The target is a tail fiber assembly protein from Pseudomonas.

Target sequence: MYVQFDDETQAKIITVFSEPQDPEFWPNQGEVDEADQRYIDFLSLLTPSALVVAQAERDRLLGVAALAIAPLQDAVDLDEATDDEVALLKNWKTFRVAVNRVSQQAAYPEDIDWPVAPRLA

Starting minibinder sequence: SAFERFAANASEAQRAGLEESLEVLKQPGQGRAAMLKIIMLSNEINQNAFRAGRPPVTLKELLEEFYEEDKDSMSDEARLFLEEFIEGLPQ

Predicted starting complex, target first:
């Protein structure tokens, strides 16, 4: 892997190339193996952080909840909900509250205990 | 636009690769591979600009414009990743 280091100490990779580049323009070039820790560290900057992953999963689960809640809420609003639909609506709303609160967990965002979605009837 | 100023220094193959990689960047789970290609292409294209005596376009400027134009077509993961990545780029 062709790389540029931030300075002559070669402690940090700051960019990469498909082939060697003009050293006048990109000083401190080198070639490292893909198992080199400095390259792995560079790649980590191109990987979504634990926070981004957590936020995306929260947004996904909120979307799932919104789609499940809407028809149940309509049935309640129209005085047409069965007892089972009322219970399911409460379970979905409880789920949605827990999803919104995952950021309050002690190990957030690295280790999240995600609530389990109710089954759709 | 930043993309057109950037692409003005690109070969036909480099432009096509950049367009393809930017589209792939919108998908979930593809950010690392797509961004790696975009970084390598941007370095090559900016070297072309230097050799031609033209000002380069920074990766940050390119990605900011791409984000503002395309964010509504991105997955949530891709959008949030790009926001985080752009914030960490130097000016």
């Amino acid at each position: 892997m062709y790389v540029q280091f931030d300075d002559e100490t070669q402690a940090k990779i700051i960019t990469v190339f498909s082939e060697p580049q003009d050293p006048e323009f990109w000083p401190n070039q080198g070639e490292v193996d893909e198992a080199d820790q400095r390259y792995i560290d560079f790649l980590s900057l191109l990987t979504p952080s634990a926070l981004v992953v957590a936020q995306a999963e929260r947004d996904r689960l909120l979307g799932v909840a919104a789609l499940a809640i809407a028809p149940l809420q309509d049935a309640v609003d129209l005085d047409e909900a069965t007892d089972d639909e009322v219970a399911l609506l409460k379970n979905w709303k409880t789920f949605r509250v827990a999803v919104n609160r995952v950021s309050q967990q002690a190990a957030y965002p690295e280790d999240i205990d995600w609530p389990v979605a109710p089954r759709l009837a | 636009s930043a993309f057109e100023r950037f692409a003005a220094n690109a070969s036909e193959a480099q432009r096509a690769g950049l367009e393809e990689s930017l589209e792939v960047l919108k998908q979930p789970g593809q950010g690392r591979a797509a961004m790696l290609k975009i970084i390598m292409l941007s370095n090559e294209i900016n070297q072309n600009a230097f050799r031609a005596g033209r000002p380069p376009v920074t990766l940050k400027e390119l990605l900011e414009e791409f984000y503002e134009e395309d964010k509504d077509s991105m997955s949530d993961e891709a959008r949030l990743f790009l926001e985080e990545f752009i914030e960490g780029l130097p000016q």

All structures, and the binding outcomes judged from them, are computed rather than measured.

The first candidate makes the binder substitutions L36→K and N43→S, both in helix 3, and is predicted to weaken binding. L36 rests against the target's L43 and L46, whereas lysine only grazes that hydrophobic surface. Serine gives up the asparagine's hydrogen bonds to target T15 and the V16 backbone, bonding instead to S18 and Q21. Either loss could be responsible, and the starting design remains the reference.

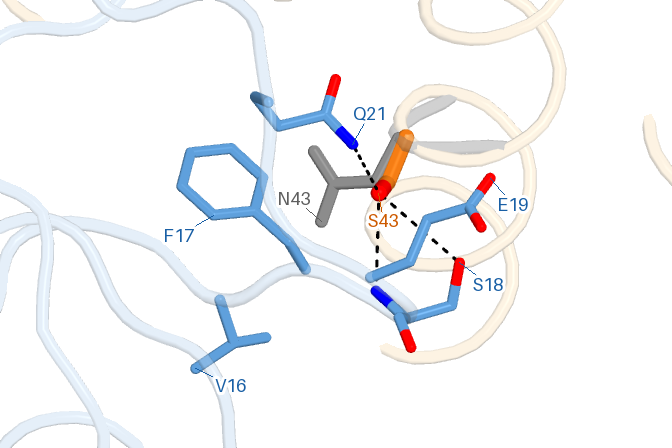
N43→S near target F17, S18 and Q21, with the old binder laid onto the new pose; the old side chain is gray, the new one orange and target residues blue. Only one of the repeated predictions is pictured each time, with dashes for its possible hydrogen bonds; some don't hold up in repeat predictions, and the text doesn't count them.

With M35→L and E44→R, the prediction is essentially unchanged. Leucine sits more closely against target L46 than methionine does, and arginine trades a hydrogen bond to target S18 for a salt bridge with E19. Position 44 thus appears to tolerate a charge reversal, but neither substitution is kept.

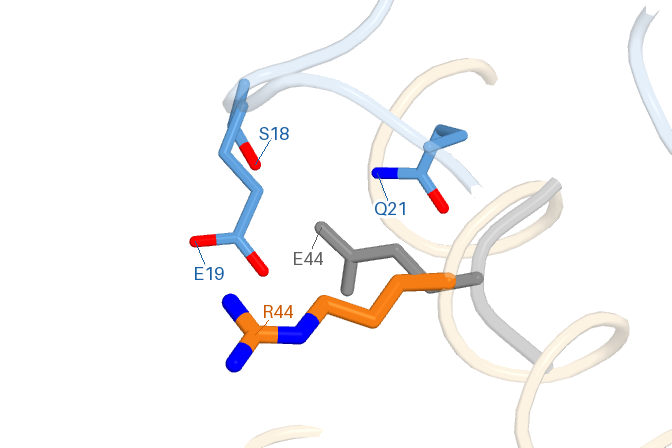
E44→R beside target S18, E19 and Q21.

Pairing F50→Y with F81→L is computed to be neutral. Tyrosine retains the contact with target F25 and also reaches W26. In helix 5, leucine covers the same target residues as F81, namely L46, T47 and P48, suggesting that a hydrophobic side chain can serve here without a ring. The reference stands.

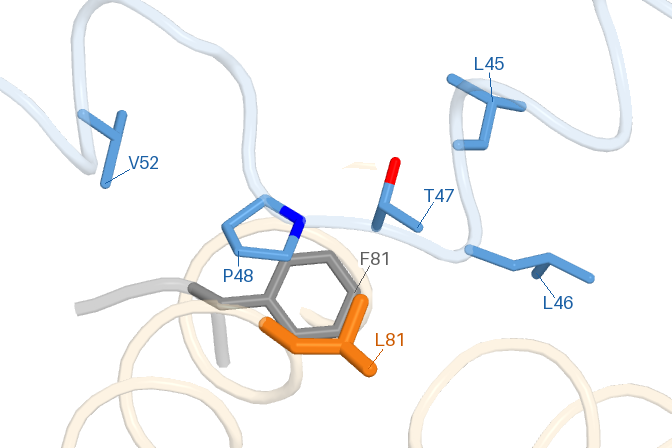
F81→L with target L46, T47 and P48.

The candidate carrying N43→Q and F50→A comes out behind in the prediction. Glutamine has the same amide as asparagine on a longer arm, yet it loses the hydrogen bonds to target T15 and V16 and the contact with W26. Alanine largely withdraws from target F25. The amide may need an exact reach, although this pair cannot separate the two effects.

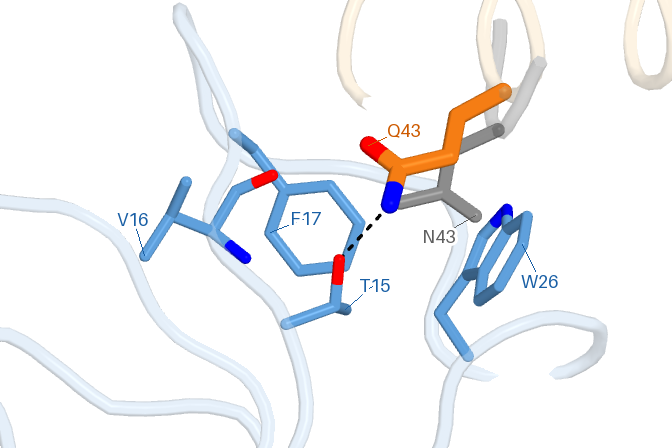
N43→Q among target T15, V16, F17 and W26.

Together, E44→A and E84→A are predicted to destabilize the complex greatly. E44 loses its hydrogen bond to target S18, while E84 loses its bonds to the side chain and backbone of target S49 and its packing against V52. Since the earlier arginine at 44 gives up the S18 bond without evident cost, E84 is the likelier source of the damage, though that arginine has a salt bridge to compensate.

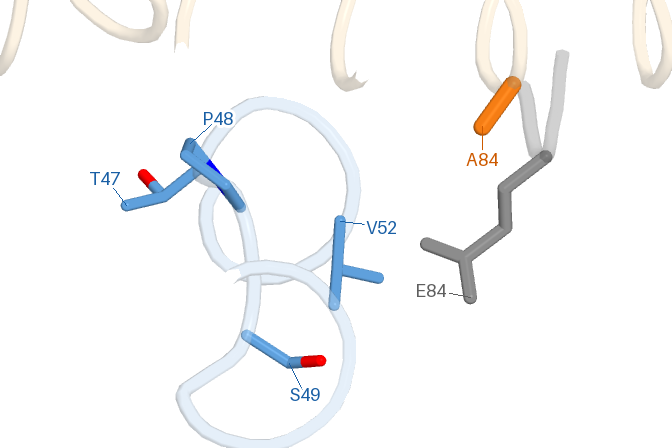
E84→A near target S49 and V52.

R32→K combined with E84→I is computed to be strongly unfavorable. Lysine stays against target L43 but loses both the packing and the backbone hydrogen bond with L46. Isoleucine finds nonpolar contacts with target P48, V52, V53 and A56, but its side chain cannot hydrogen-bond to S49. Added packing seems a poor replacement for that polar anchor, with the caveat that position 32 may share the blame.

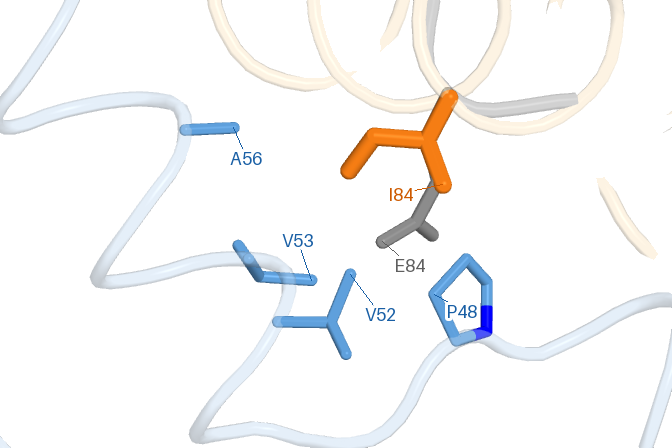
E84→I with target P48, V52, V53 and A56, the old binder laid onto the new pose.

A candidate with R32→Q and F85→S comes out level with the reference in the prediction and is not adopted. Glutamine preserves the arginine's contacts with target L43 and L46, adding hydrogen bonds to the L43 backbone and T47. Serine abandons the contact of F85 with target L46. Either that contact matters little or the gains at 32 offset it.

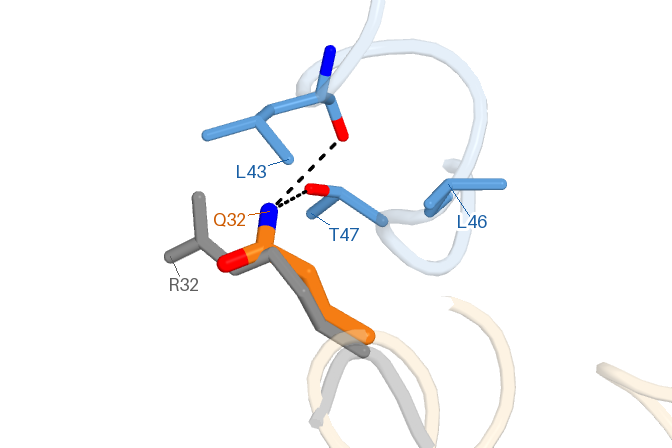
R32→Q beside target L43, L46 and T47.

Introducing N43→W and E44→N is predicted to weaken binding sharply. N44 still bonds to target S18, and tryptophan to T15, but the bond to the V16 backbone disappears. One helical turn away, binder Q47 loses its hydrogen bonds to target Q21 and the D22 backbone. The bulky indole plausibly disturbs the fit of this whole polar patch.

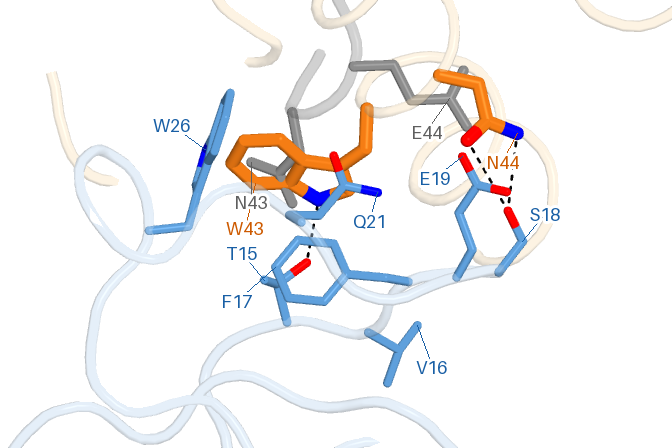
N43→W and E44→N near target T15, V16, F17, S18 and W26.

The helix 5 substitutions L80→Y and F85→Y are predicted to stabilize the complex. Y80 keeps the leucine's packing against target V52, Q55 and A56 and extends to D59, whose carboxylate is a natural partner for the hydrogen bond it now forms. Y85 lies against target L46 as phenylalanine does, so position 80 is the more probable contributor. Elsewhere, binder M35 settles against target L46, and E84 loses its bond to the target S49 backbone. This candidate becomes the reference.

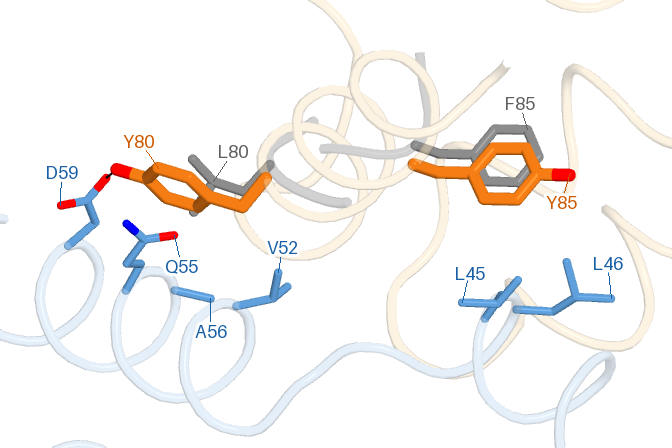
L80→Y and F85→Y with target L46, V52, Q55, A56 and D59.

Against this new reference, R79→A with Y80→E is computed to be unfavorable. R79 only brushes target D59, so alanine removes little direct contact. Glutamate at 80 retains packing only with target Q55 and places a negative charge near D59, probably turning a hydrogen bond into a repulsion.

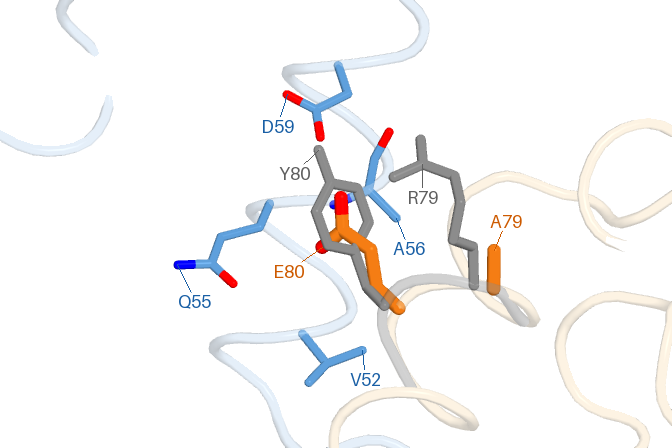
Y80→E and R79→A near target Q55 and D59.

L36→I and F81→D together fall far behind in the prediction. Isoleucine maintains the contacts with target L43 and L46, but aspartate keeps only P48 of the target stretch that F81 covers. Given that leucine is tolerated at 81, the likely fault is a short, charged side chain on a largely nonpolar surface.

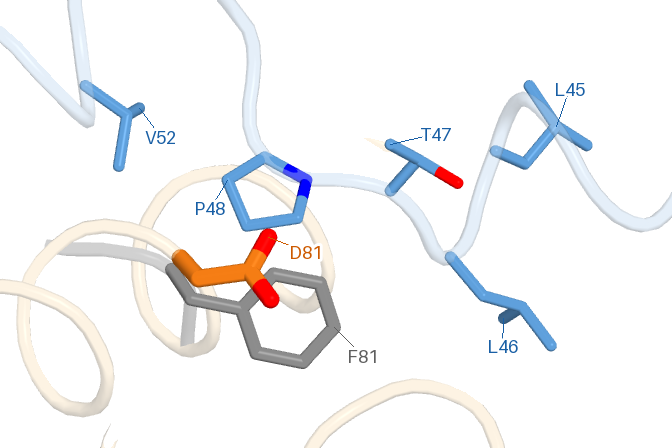
F81→D beside target L46, T47 and P48.

Substituting F50→G and Y85→L leaves predicted binding about the same, and the reference is retained. The contacts with target F25 and L46, respectively, become marginal, while binder R51 comes to lie against F25. Neither ring appears essential, which also points to position 43 as the cause of the earlier loss with N43→Q and F50→A.

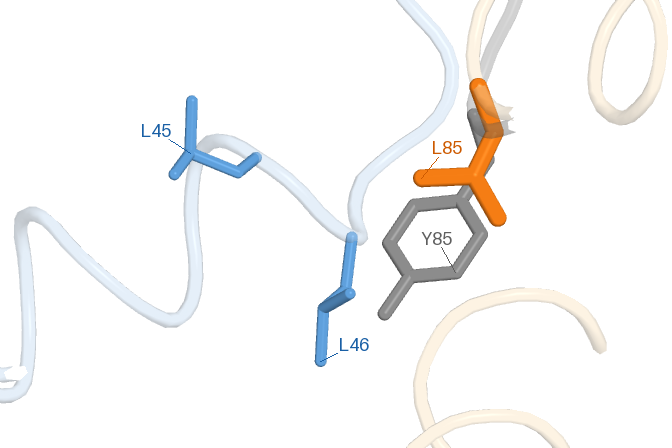
Y85→L next to target L45 and L46.

The combination of I39→L and Y80→F is predicted to destabilize the complex. Leucine holds on to target L46 and adds F42. Phenylalanine meets the same target residues as tyrosine but, lacking the hydroxyl, cannot bond to D59. That bond is the most evident loss, although a cost from the leucine is not excluded.

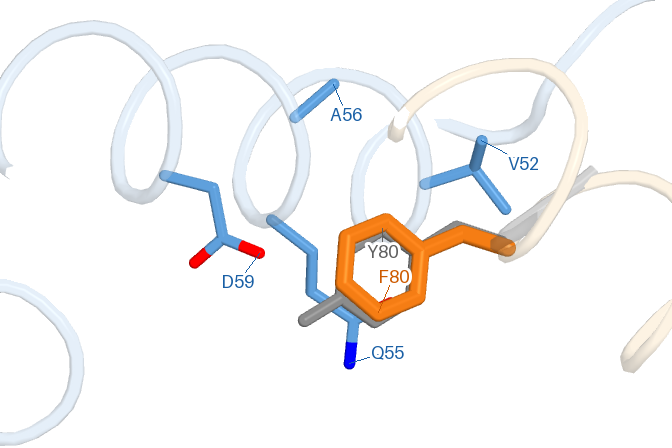
Y80→F with target V52, Q55, A56 and D59.

R32→H together with D76→S is predicted to strengthen binding. In the reference, R32 contacts target L43 and hydrogen-bonds to T47; histidine instead lies against both L43 and L46. Serine keeps the aspartate's contact with target A56 and replaces a like-charge approach to D59 with a hydrogen bond. Relief of repulsion and better packing may both contribute, and both substitutions pass into the reference.

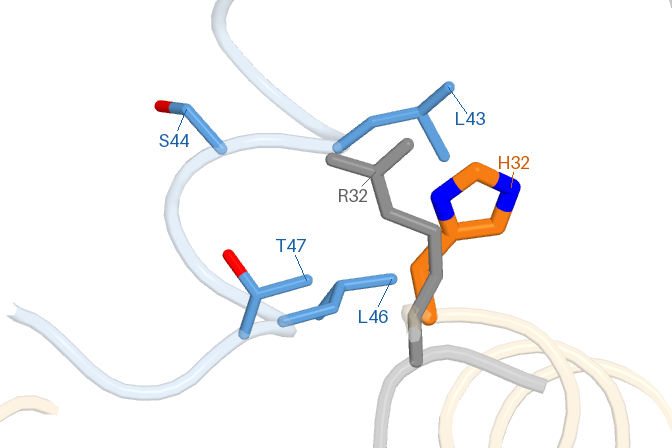
R32→H near target L43, L46 and T47.

The candidate bearing Y80→Q and Y85→F comes out behind in the prediction. Position 85 contacts target L46 with either ring. Glutamine still hydrogen-bonds to target D59 but no longer packs against it or A56, and binder S76 also leaves A56. Read alongside the phenylalanine result at 80, this suggests that tyrosine is useful there for both its ring and its hydroxyl.

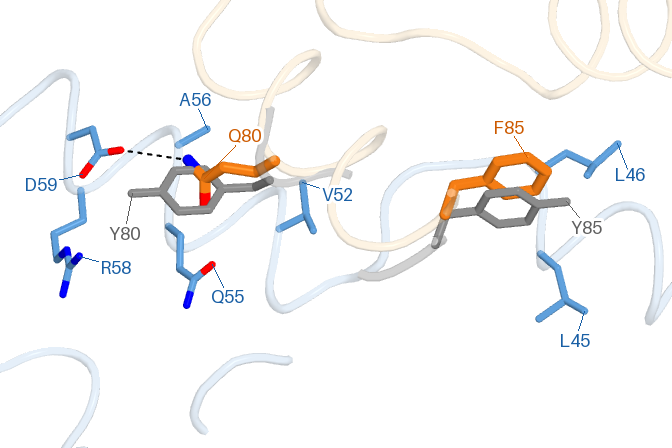
Y80→Q and Y85→F among target L46, V52, Q55, A56 and D59.

N43→I with Q47→V is computed to be highly unfavorable. Both new side chains still touch target W26, but neither can reproduce the amides' hydrogen bonds, from N43 to target T15 and V16 and from Q47 to target Q21 and D22. Despite its aromatic residues, this part of the target appears to need polar partners.

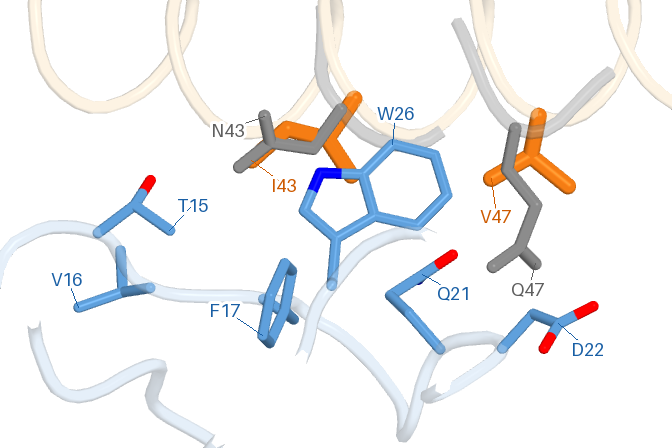
N43→I and Q47→V with target T15, V16, Q21, D22 and W26.

S11→T and R51→K make no appreciable difference to the prediction and are not carried forward. Position 11 lies in a binder loop with no stable target contact in either form, and lysine loses only the arginine's glancing approach to target D22.

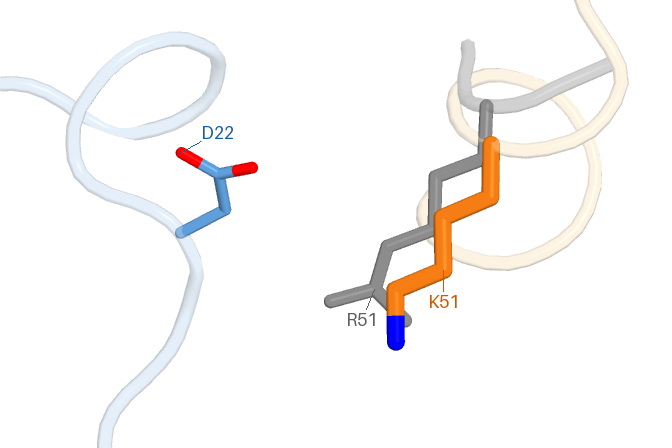
R51→K near target D22.

Combining I39→K with N43→I is predicted to weaken binding severely. In the reference, I39 rests on target L46 and N43 bonds to target T15 and V16. The candidate cannot be placed reliably on the target, so no new contacts explain the result. A charge beside L46 and the loss of the amide are both plausible causes.

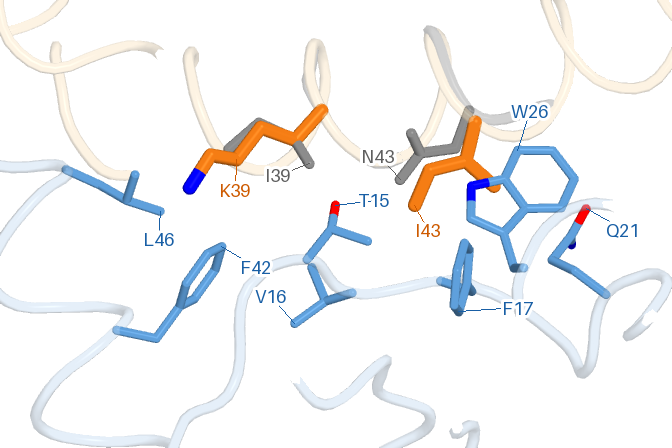
N43→I and I39→K near target T15, V16, F42 and L46, with the variant laid onto the earlier design's pose.

The best design overall carries R32→H, D76→S, L80→Y and F85→Y. It comes out far ahead of the starting design in the prediction, with a confidently modelled interface.

Final sequence: SAFERFAANASEAQRAGLEESLEVLKQPGQGHAAMLKIIMLSNEINQNAFRAGRPPVTLKELLEEFYEEDKDSMSSEARYFLEEYIEGLPQ

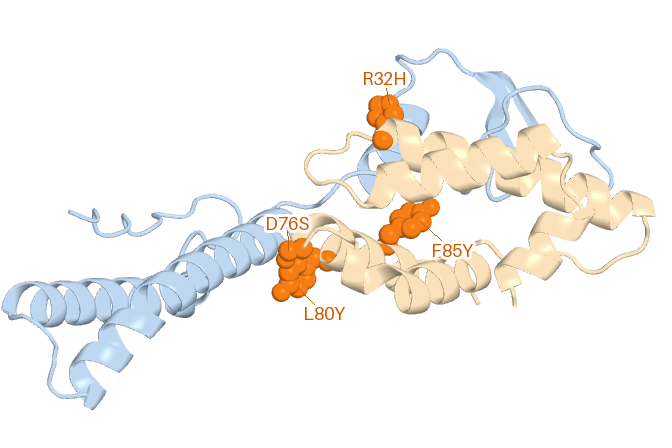
The whole final complex, with the target pale blue, the binder pale orange and side chains that differ from the start as orange spheres.

The predictions favor a binder that covers the target's L43 and L46 with nonpolar side chains and places hydrogen bonds on either side. Binder L36, I39 and F81 supply that cover, assisted by H32, M35 and Y85, while M40 lies across target V16 to S18. On helix 3, the preferred polar partners are N43, for target T15 and V16, and Q47, for target Q21 and D22. On helix 5, they are E84, for target S49, and Y80 and S76, whose hydroxyls suit target D59. Binder positions 11, 50, 51 and 85 appear more permissive.

Because the substitutions come in pairs, these assignments remain inferences. With that limit, the predictions favor keeping N43 and E84, preserving both ring and hydroxyl at 80, and avoiding charged side chains at 36, 39 and 81 and acidic ones beside target D59.